Substitutions in a nanobody directed against a Lactobacillaceae acylphosphatase

The starting design was a 119-residue nanobody (VHH) modelled against loops and an adjoining helix of an acylphosphatase from Lactobacillaceae. All structures and effects on binding described here came from computational prediction, not from experiment.

Target: MRKEIYLYGDTSFGGAKYFAQQNAMTLNLTGLSKKDKEKIIIEVQGPESTLDKYLKKVSKGSPFFKVTKVESKDIDEVSKEKTFAIK

Starting nanobody: QVQLQESGGGLVQAGGSLRLSCAASGSTGSIDAMGWYRQAPGKLRELVAAINTRGKTKYADSVKGRFTISRDNAKNTVYLQMNSLKAEDTAVYYCNALLFEDSGMLDYWGQGTQVTVSS

The predicted pose of the binder on its target:
């Protein structure tokens, strides 16, 4: 299963993409993260129950990235993805 | 490999001021942010202030308006100016440096400096 997640918030300090990656790597999920102005766009792939845990975790944000709004939808899987990339 | 050296802690009366310094050495060109955390006895370590390479800052709500983080890029040193100190600010203050790596975030910590605010 693959999800596209938008985390809205102030991204100006930096590190929000790496926050998304670190949480994915801890859960053995693959995907990518990228910054688009005042949001981080995440694509994350793995088991549905693990993706639900990931979404809950990243929605809480970090001391450097306060999440003000979250959007999520299911998207098509990517075959043979082995990493979580920073784009 | 980054080494952090803190200084400037001590004993001060409530309402007083202290300035903490943290000098970074080693591979300092890869540091993306530096900052200060504190830990009081029986409490979790918390962010106090941070500054990134572009000058953006973050502060804990409890210190906004009283503390100011700044840095001297030429000396790879960050400072925490602490004004209007309260007893609640008593803690060990730790310098922190963050590096954003392809595989995640990597952080380095100083040994800590004690700040004690007497009433």
């Amino acid at each position: 299963m693959r999800k596209e997640i938008y985390l809205y918030g102030d991204t100006s300090f930096g590190g929000a993409k790496y926050f998304a990656q670190q949480n994915a790597m801890t859960l053995n999920l693959t995907g990518l993260s990228k910054k688009d102005k005042e949001k981080i766009i995440i694509e994350v792939q793995g088991p549905e129950s693990t993706l639900d845990k990931y979404l809950k975790k990243v929605s809480k944000g970090s001391p450097f990235f306060k999440v003000t709004k979250v959007e999520s939808k299911d998207i098509d899987e990517v075959s043979k993805e082995k990493t979580f990339a920073i784009k | 490999q980054v080494q952090l050296q803190e200084s400037g802690g001590g004993l001060v009366q409530a309402g007083g001021s202290l300035r903490l310094s943290c000098a970074a050495s080693g591979s300092t060109g890869s540091i993306d942010a530096m900052g200060w955390y504190r830990q009081a006895p029986g409490k979790l370590r918390e962010l106090v202030a941070a500054i990134n390479t572009r000058g953006k800052t973050k502060y804990a709500d409890s210190v906004k308006g009283r503390f100011t983080i700044s840095r001297d890029n030429a000396k790879n040193t960050v400072y925490l100016q602490m004004n209007s100190l309260k007893a609640e600010d008593t803690a060990v203050y730790y310098c922190n440096a963050l590096l954003f790596e392809d595989s995640g975030m990597l952080d380095y910590w100083g040994q800590g400096t004690q700040v004690t605010v007497s009433s």

Numbering is sequential along each chain, not by an antibody scheme. Target Phe13 was surrounded by nanobody Ala33 (CDR1) and Ala50, Asn52, Lys56 and Lys58 (CDR2). Target Phe64 lay against Ala50, framework Leu47 and Leu98 (CDR3), while nanobody Phe100 covered target Gly14, Gly15 and Tyr18. Each round was compared with the best design so far, termed the reference. Substitutions were always in the nanobody.

Round 1. Asn52Lys replaced a CDR2 residue that packed against target Phe13 and hydrogen-bonded to its backbone. The calculation disfavored the change. No reliable pose emerged; a long, charged side chain may have fitted poorly so close to the target loop.

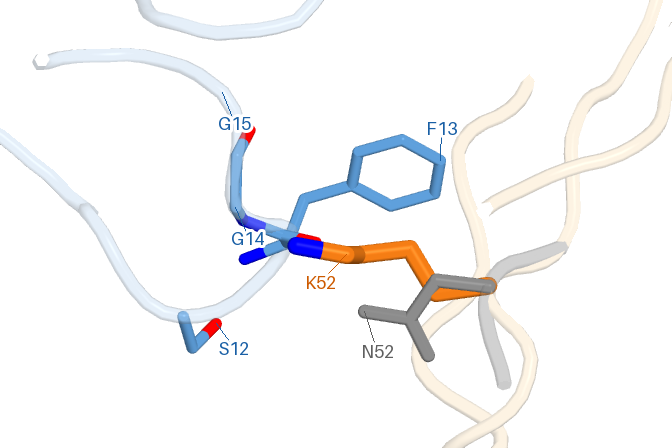
Asn52Lys, overlaid on the earlier pose, near target Ser12 to Gly15 (old side chain gray, new orange, target blue). Only one of the repeated predictions is pictured each time, with dashes for its possible hydrogen bonds; the text follows the consensus of the predictions, so the two can differ.

Round 2. Thr57Ser (CDR2) and Gly104Thr (CDR3) altered residues that grazed target Phe13 and Gln21, respectively. The pair was disfavored. The binder could not be placed confidently, and the two effects could not be separated.

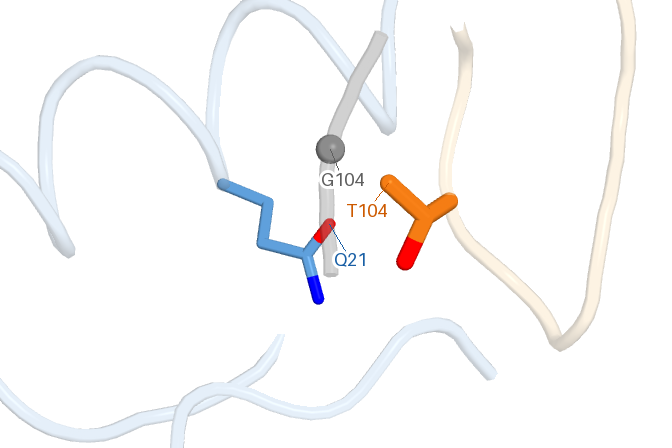
Gly104Thr, overlaid on the earlier pose, near target Gln21.

Round 3. Gly104Thr was tested alone, at the same light contact with target Gln21. It too was disfavored. The pose was again uncertain, so Thr57Ser was not needed to account for the previous result.

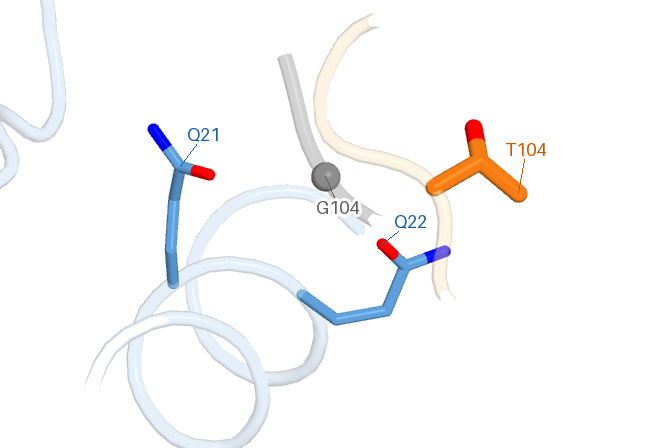
Gly104Thr near target Gln21 and Gln22.

Round 4. Gly104Ala added only a methyl group to the glycine beside target Gln21. The calculation disfavored this as well, and no dependable pose formed. Glycine's backbone freedom may have mattered in the starting design, although its slight contact offered no explanation.

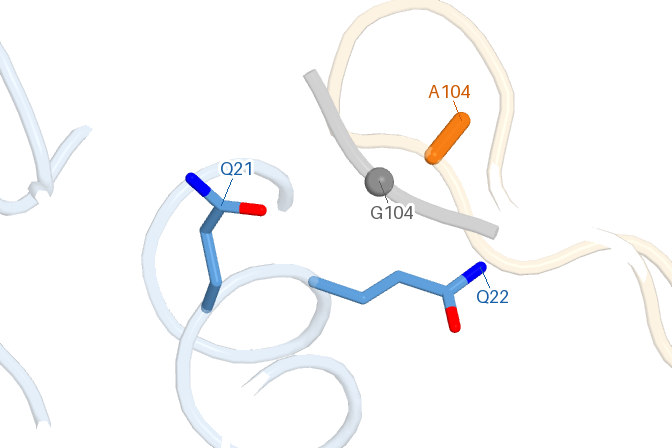
Gly104Ala near target Gln21 and Gln22.

Round 5. Leu98Val shortened a CDR3 side chain that rested on target Phe64. The variant was disfavored. Its placement was uncertain, possibly because valine reached the aromatic ring less well.

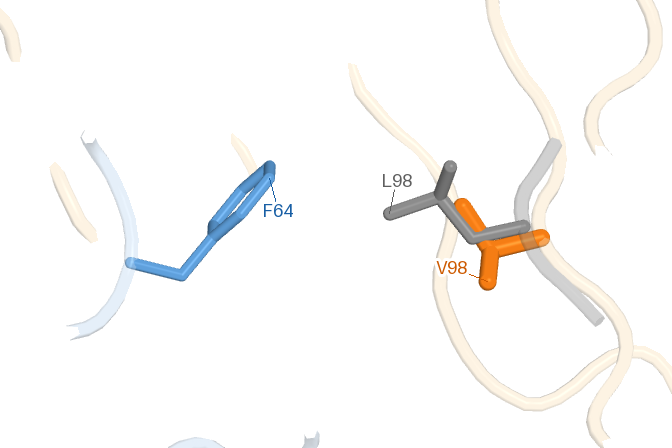
Leu98Val, overlaid on the earlier pose, near target Phe64.

Round 6. Arg54Asp reversed the charge of a CDR2 residue without steady target contact, and Asp102Glu lengthened a CDR3 residue that brushed target Gln21. The calculation was essentially indifferent, and the starting design remained the reference. Asp54 stayed clear of the target, while Glu102 formed a backbone hydrogen bond to Gln21 without net benefit.

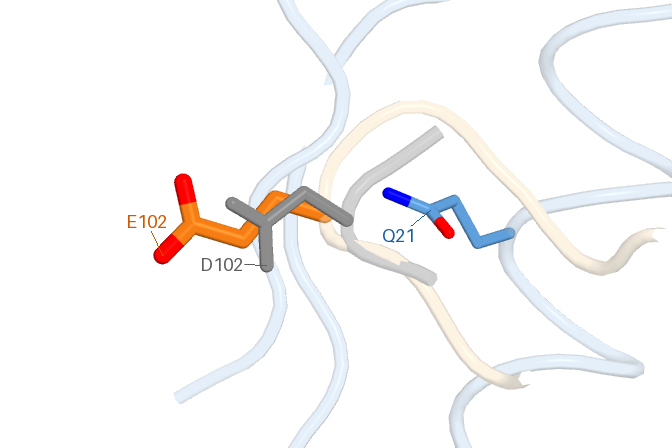
Asp102Glu near target Gln21.

Round 7. Lys58Leu was combined with Gly104Thr. Lys58 had formed a salt bridge with target Asp10 and packed against Phe13; Gly104 had skimmed Gln21. The pair was favored and became the reference. Leu58 gave up the salt bridge but contacted both Phe13 and Phe64, Thr104 lightly touched Tyr18 and Gln21, and nanobody Ser103 gained a backbone hydrogen bond to Gln21. Since Gly104Thr alone had been disfavored, leucine made the difference here, plausibly through hydrophobic packing on the two rings.

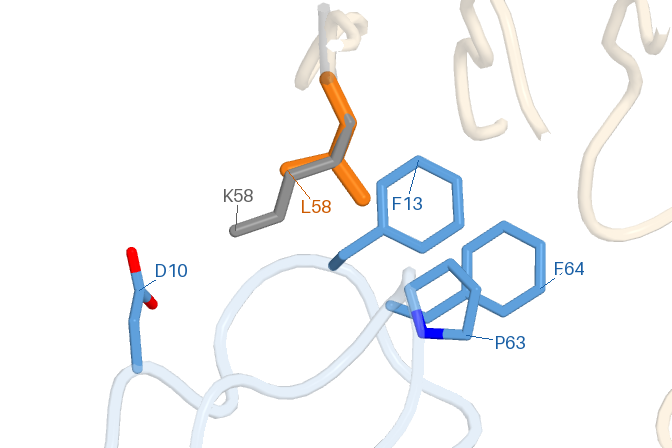
Lys58Leu with target Asp10, Phe13, Pro63 and Phe64.

Round 8. Asp102Glu was made alone, the aspartate now lying in marginal contact with target Ile86. The calculation favored it, and it was carried forward. Glu102 grazed Tyr18 as well as Ile86. Its extra reach may have helped, but such faint contacts explained little.

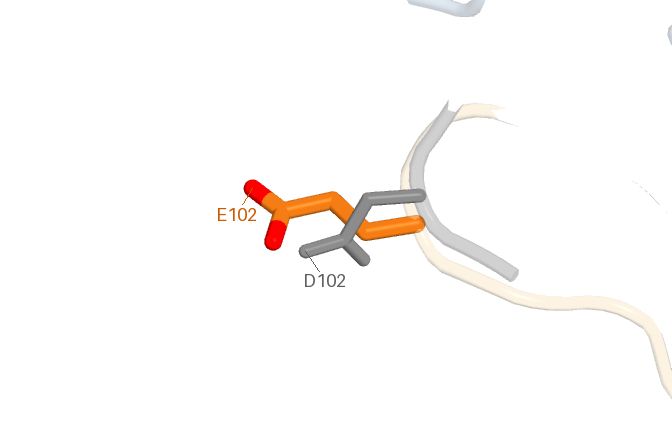
Asp102Glu, with no target residue close enough to be drawn.

Round 9. Asn52Lys was tested in the updated reference, where the asparagine packed on target Phe13 and hydrogen-bonded to the backbones of Ser12 and Phe13. It was strongly disfavored. No credible pose remained, consistent with a site suited to a compact amide.

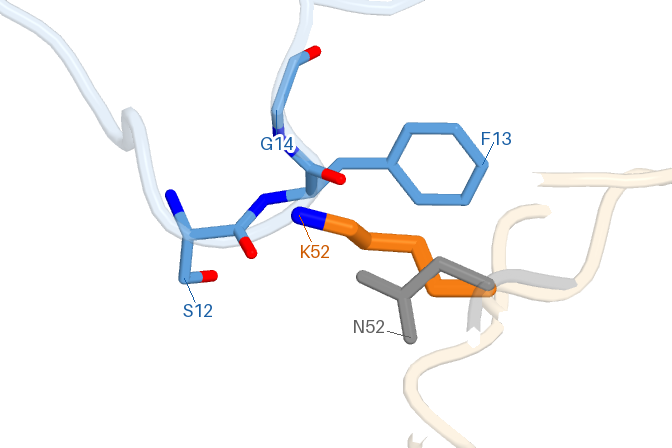
Asn52Lys, overlaid on the earlier pose, near target Ser12, Phe13 and Gly14.

Round 10. Thr104Ile exchanged a hydroxyl for a larger hydrocarbon group at a light contact with target Tyr18 and Gln21. The calculation disfavored the exchange. Ile104 additionally brushed Gln22, but nanobody Glu101 lost its backbone hydrogen bond to Tyr18, suggesting that the added bulk shifted CDR3 along the helix.

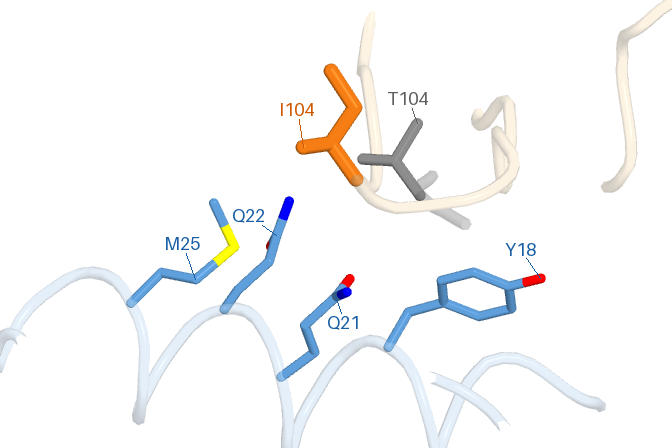
Thr104Ile with target Tyr18, Gln21, Gln22 and Met25.

Round 11. Glu102Asp and Ser103Arg changed adjacent CDR3 residues, the first grazing target Tyr18 and Ile86 and the second making a backbone hydrogen bond to Gln21. Together they were heavily disfavored. The pose became unreliable. Asp102 had been accommodated in round 7, so the bulky, charged arginine was the likelier cause.

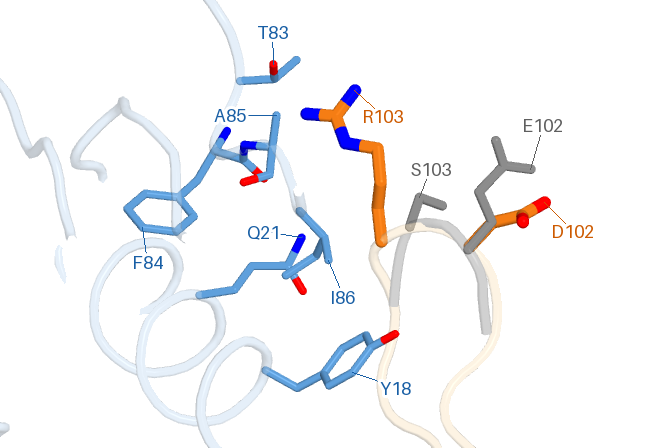
Ser103Arg and Glu102Asp, overlaid on the earlier pose, near target Tyr18, Gln21 and Thr83 to Ile86.

Round 12. Ile31Phe enlarged a CDR1 residue that had no persistent contact with the target. The substitution was favored and entered the reference. Phe31 made no steady contact either, leaving the gain unexplained; an indirect effect on loop shape was one possibility.

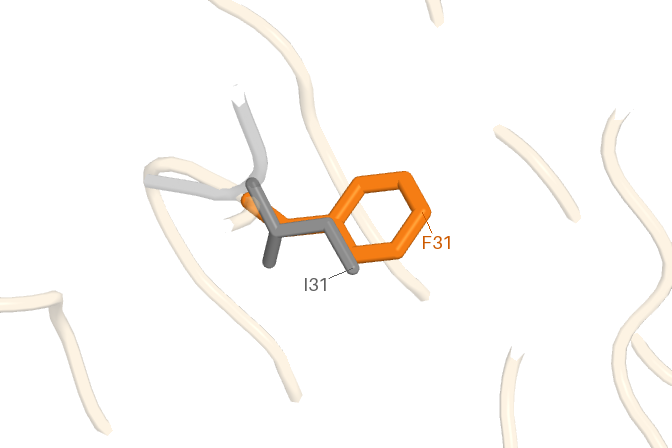
Ile31Phe, with no target residue close enough to be drawn.

Round 13. Asn52Val put a branched, nonpolar side chain in place of the residue bonded to the backbones of target Ser12 and Phe13. The calculation disfavored it by a wide margin. No trustworthy pose was found. Valine is similar in size to asparagine but cannot form side-chain hydrogen bonds, which suggested that compactness alone was insufficient.

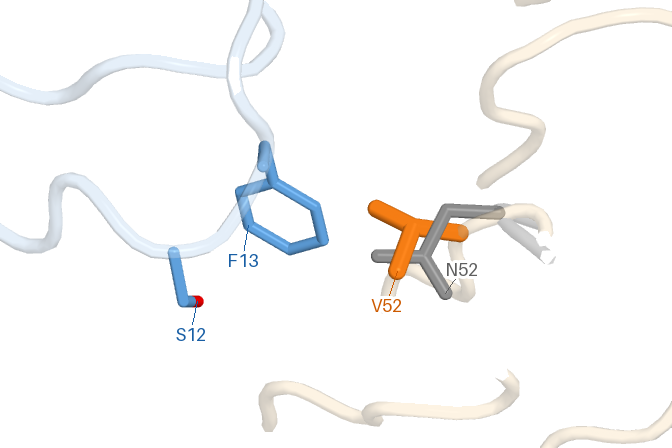
Asn52Val near target Ser12 and Phe13.

Round 14. Asn52Lys was paired with Arg54Asp. Asn52 still engaged target Ser12 and Phe13, and Arg54 now hydrogen-bonded to the Ser12 backbone. This combination was strongly disfavored and yielded no settled pose. Lys52 alone had fared similarly in round 9, so the contribution of Asp54 was unclear.

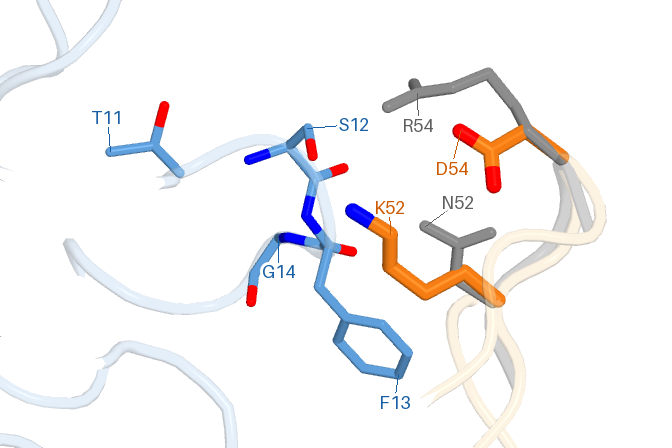
Asn52Lys and Arg54Asp, overlaid on the earlier pose, near target Thr11 to Gly14.

Round 15. Ala33Ile enlarged a CDR1 residue resting on target Phe13, while Leu58Lys restored lysine where leucine had contacted Phe13 and Phe64. The calculation favored the pair, which became the reference. Ile33 spanned both rings, whereas Lys58 packed only on Phe13. Nanobody Lys56 no longer packed on Ser12, nor Leu98 on Phe64. Isoleucine may have taken over the hydrophobic role of Leu58, but neither substitution was tested alone.

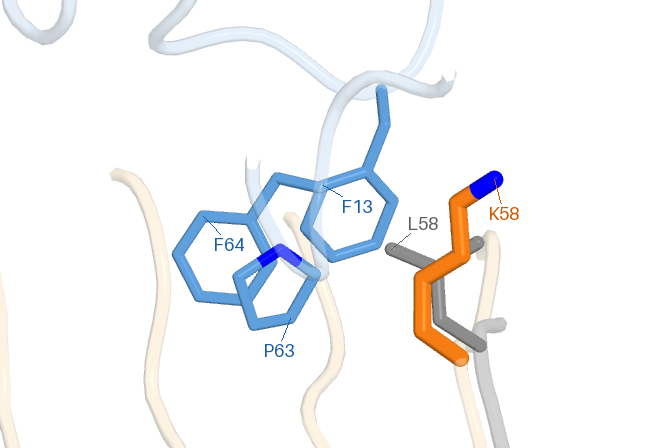
Leu58Lys with target Phe13, Pro63 and Phe64.

Round 16. Asn52Lys was introduced alongside the retained Ile33, replacing an asparagine that packed on target Phe13 and bonded to its backbone. It was sharply disfavored. Lys52 nevertheless kept both interactions, and nanobody Leu98 regained Phe64, but Lys56 lost a salt bridge with target Asp10. The additional length and charge may have displaced this nearby CDR2 lysine.

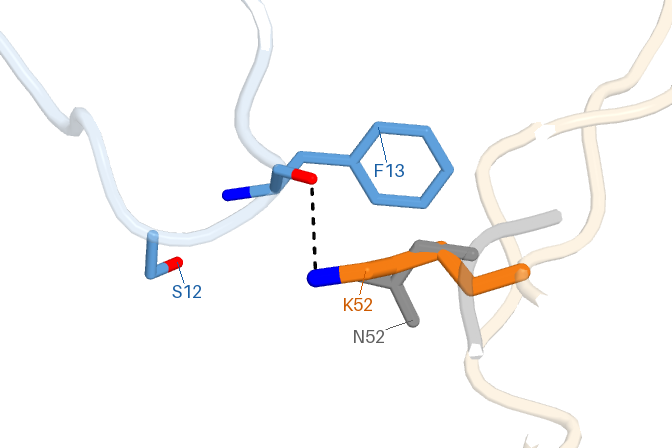
Asn52Lys near target Ser12 and Phe13.

Round 17. Ser103Gly removed the side chain of a residue with a backbone hydrogen bond to target Gln21. The change was disfavored. The bond persisted, so the contacts did not account for the loss; glycine may have left CDR3 too flexible.

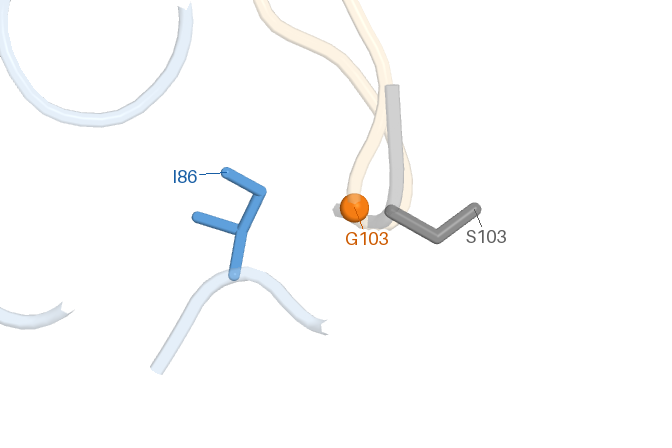
Ser103Gly near target Ile86.

Round 18. Asn52Lys and Lys58Leu altered residues that both packed on target Phe13, Asn52 also bonding to its backbone. The pair was disfavored, though less severely than Asn52Lys alone. Lys52 bonded to the Ser12 and Phe13 backbones, Leu58 contacted Phe13 and Phe64, and Leu98 returned to Phe64, but the salt bridge from Lys56 to Asp10 was again lost. Leucine's packing appeared to offset part of the penalty.

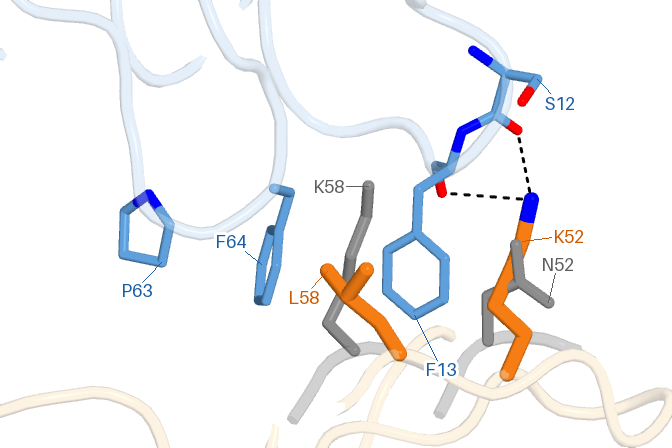
Lys58Leu and Asn52Lys with target Ser12, Phe13, Pro63 and Phe64.

Round 19. Ser103Thr added a methyl group to the CDR3 residue bonded to target Gln21. It was neither favored nor disfavored, and serine was retained. Thr103 preserved the backbone hydrogen bond, suggesting that either small hydroxyl-bearing residue suited the position.

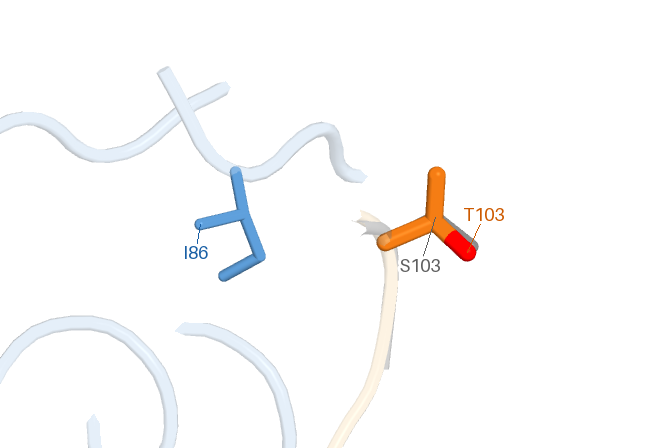
Ser103Thr near target Ile86.

The best design overall was that of round 15, carrying Ile31Phe, Ala33Ile, Asp102Glu and Gly104Thr, with Lys58 restored. It was strongly favored over the starting design, and its interface was predicted with confidence.

Final nanobody: QVQLQESGGGLVQAGGSLRLSCAASGSTGSFDIMGWYRQAPGKLRELVAAINTRGKTKYADSVKGRFTISRDNAKNTVYLQMNSLKAEDTAVYYCNALLFEESTMLDYWGQGTQVTVSS

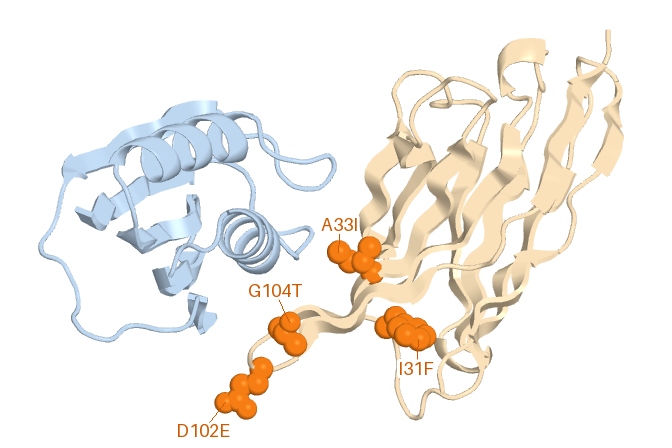
The final complex, with the target pale blue, the binder pale orange and side chains differing from the start as orange spheres.

Overall, the predictions favored hydrophobic enclosure of target Phe13 and Phe64. Nanobody Ile33 and Ala50 contacted both rings, Leu47 covered Pro63 and Phe64, and Lys58 lay against Phe13. Leucine at 58 could also span the rings, and the best design did without a salt bridge from that position. At the polar edge of this patch, the calculation preferred Asn52 against the Phe13 backbone, with Lys56 reaching target Asp10 and Ser12.

Along the target helix, the favored arrangement had nanobody Phe100 over Gly14, Gly15 and Tyr18, Met105 against Tyr18, and backbone hydrogen bonds from Glu101 to Tyr18 and from Ser103 to Gln21. Serine or threonine suited position 103. Glu102 and Phe31 were favored without a clear contact explanation, and Thr104 only in combination with other substitutions. The predictions argued against lysine or valine at 52, glycine and probably arginine at 103, isoleucine at 104 and, in the starting design, valine at 98 or a lone alanine or threonine substitution at 104.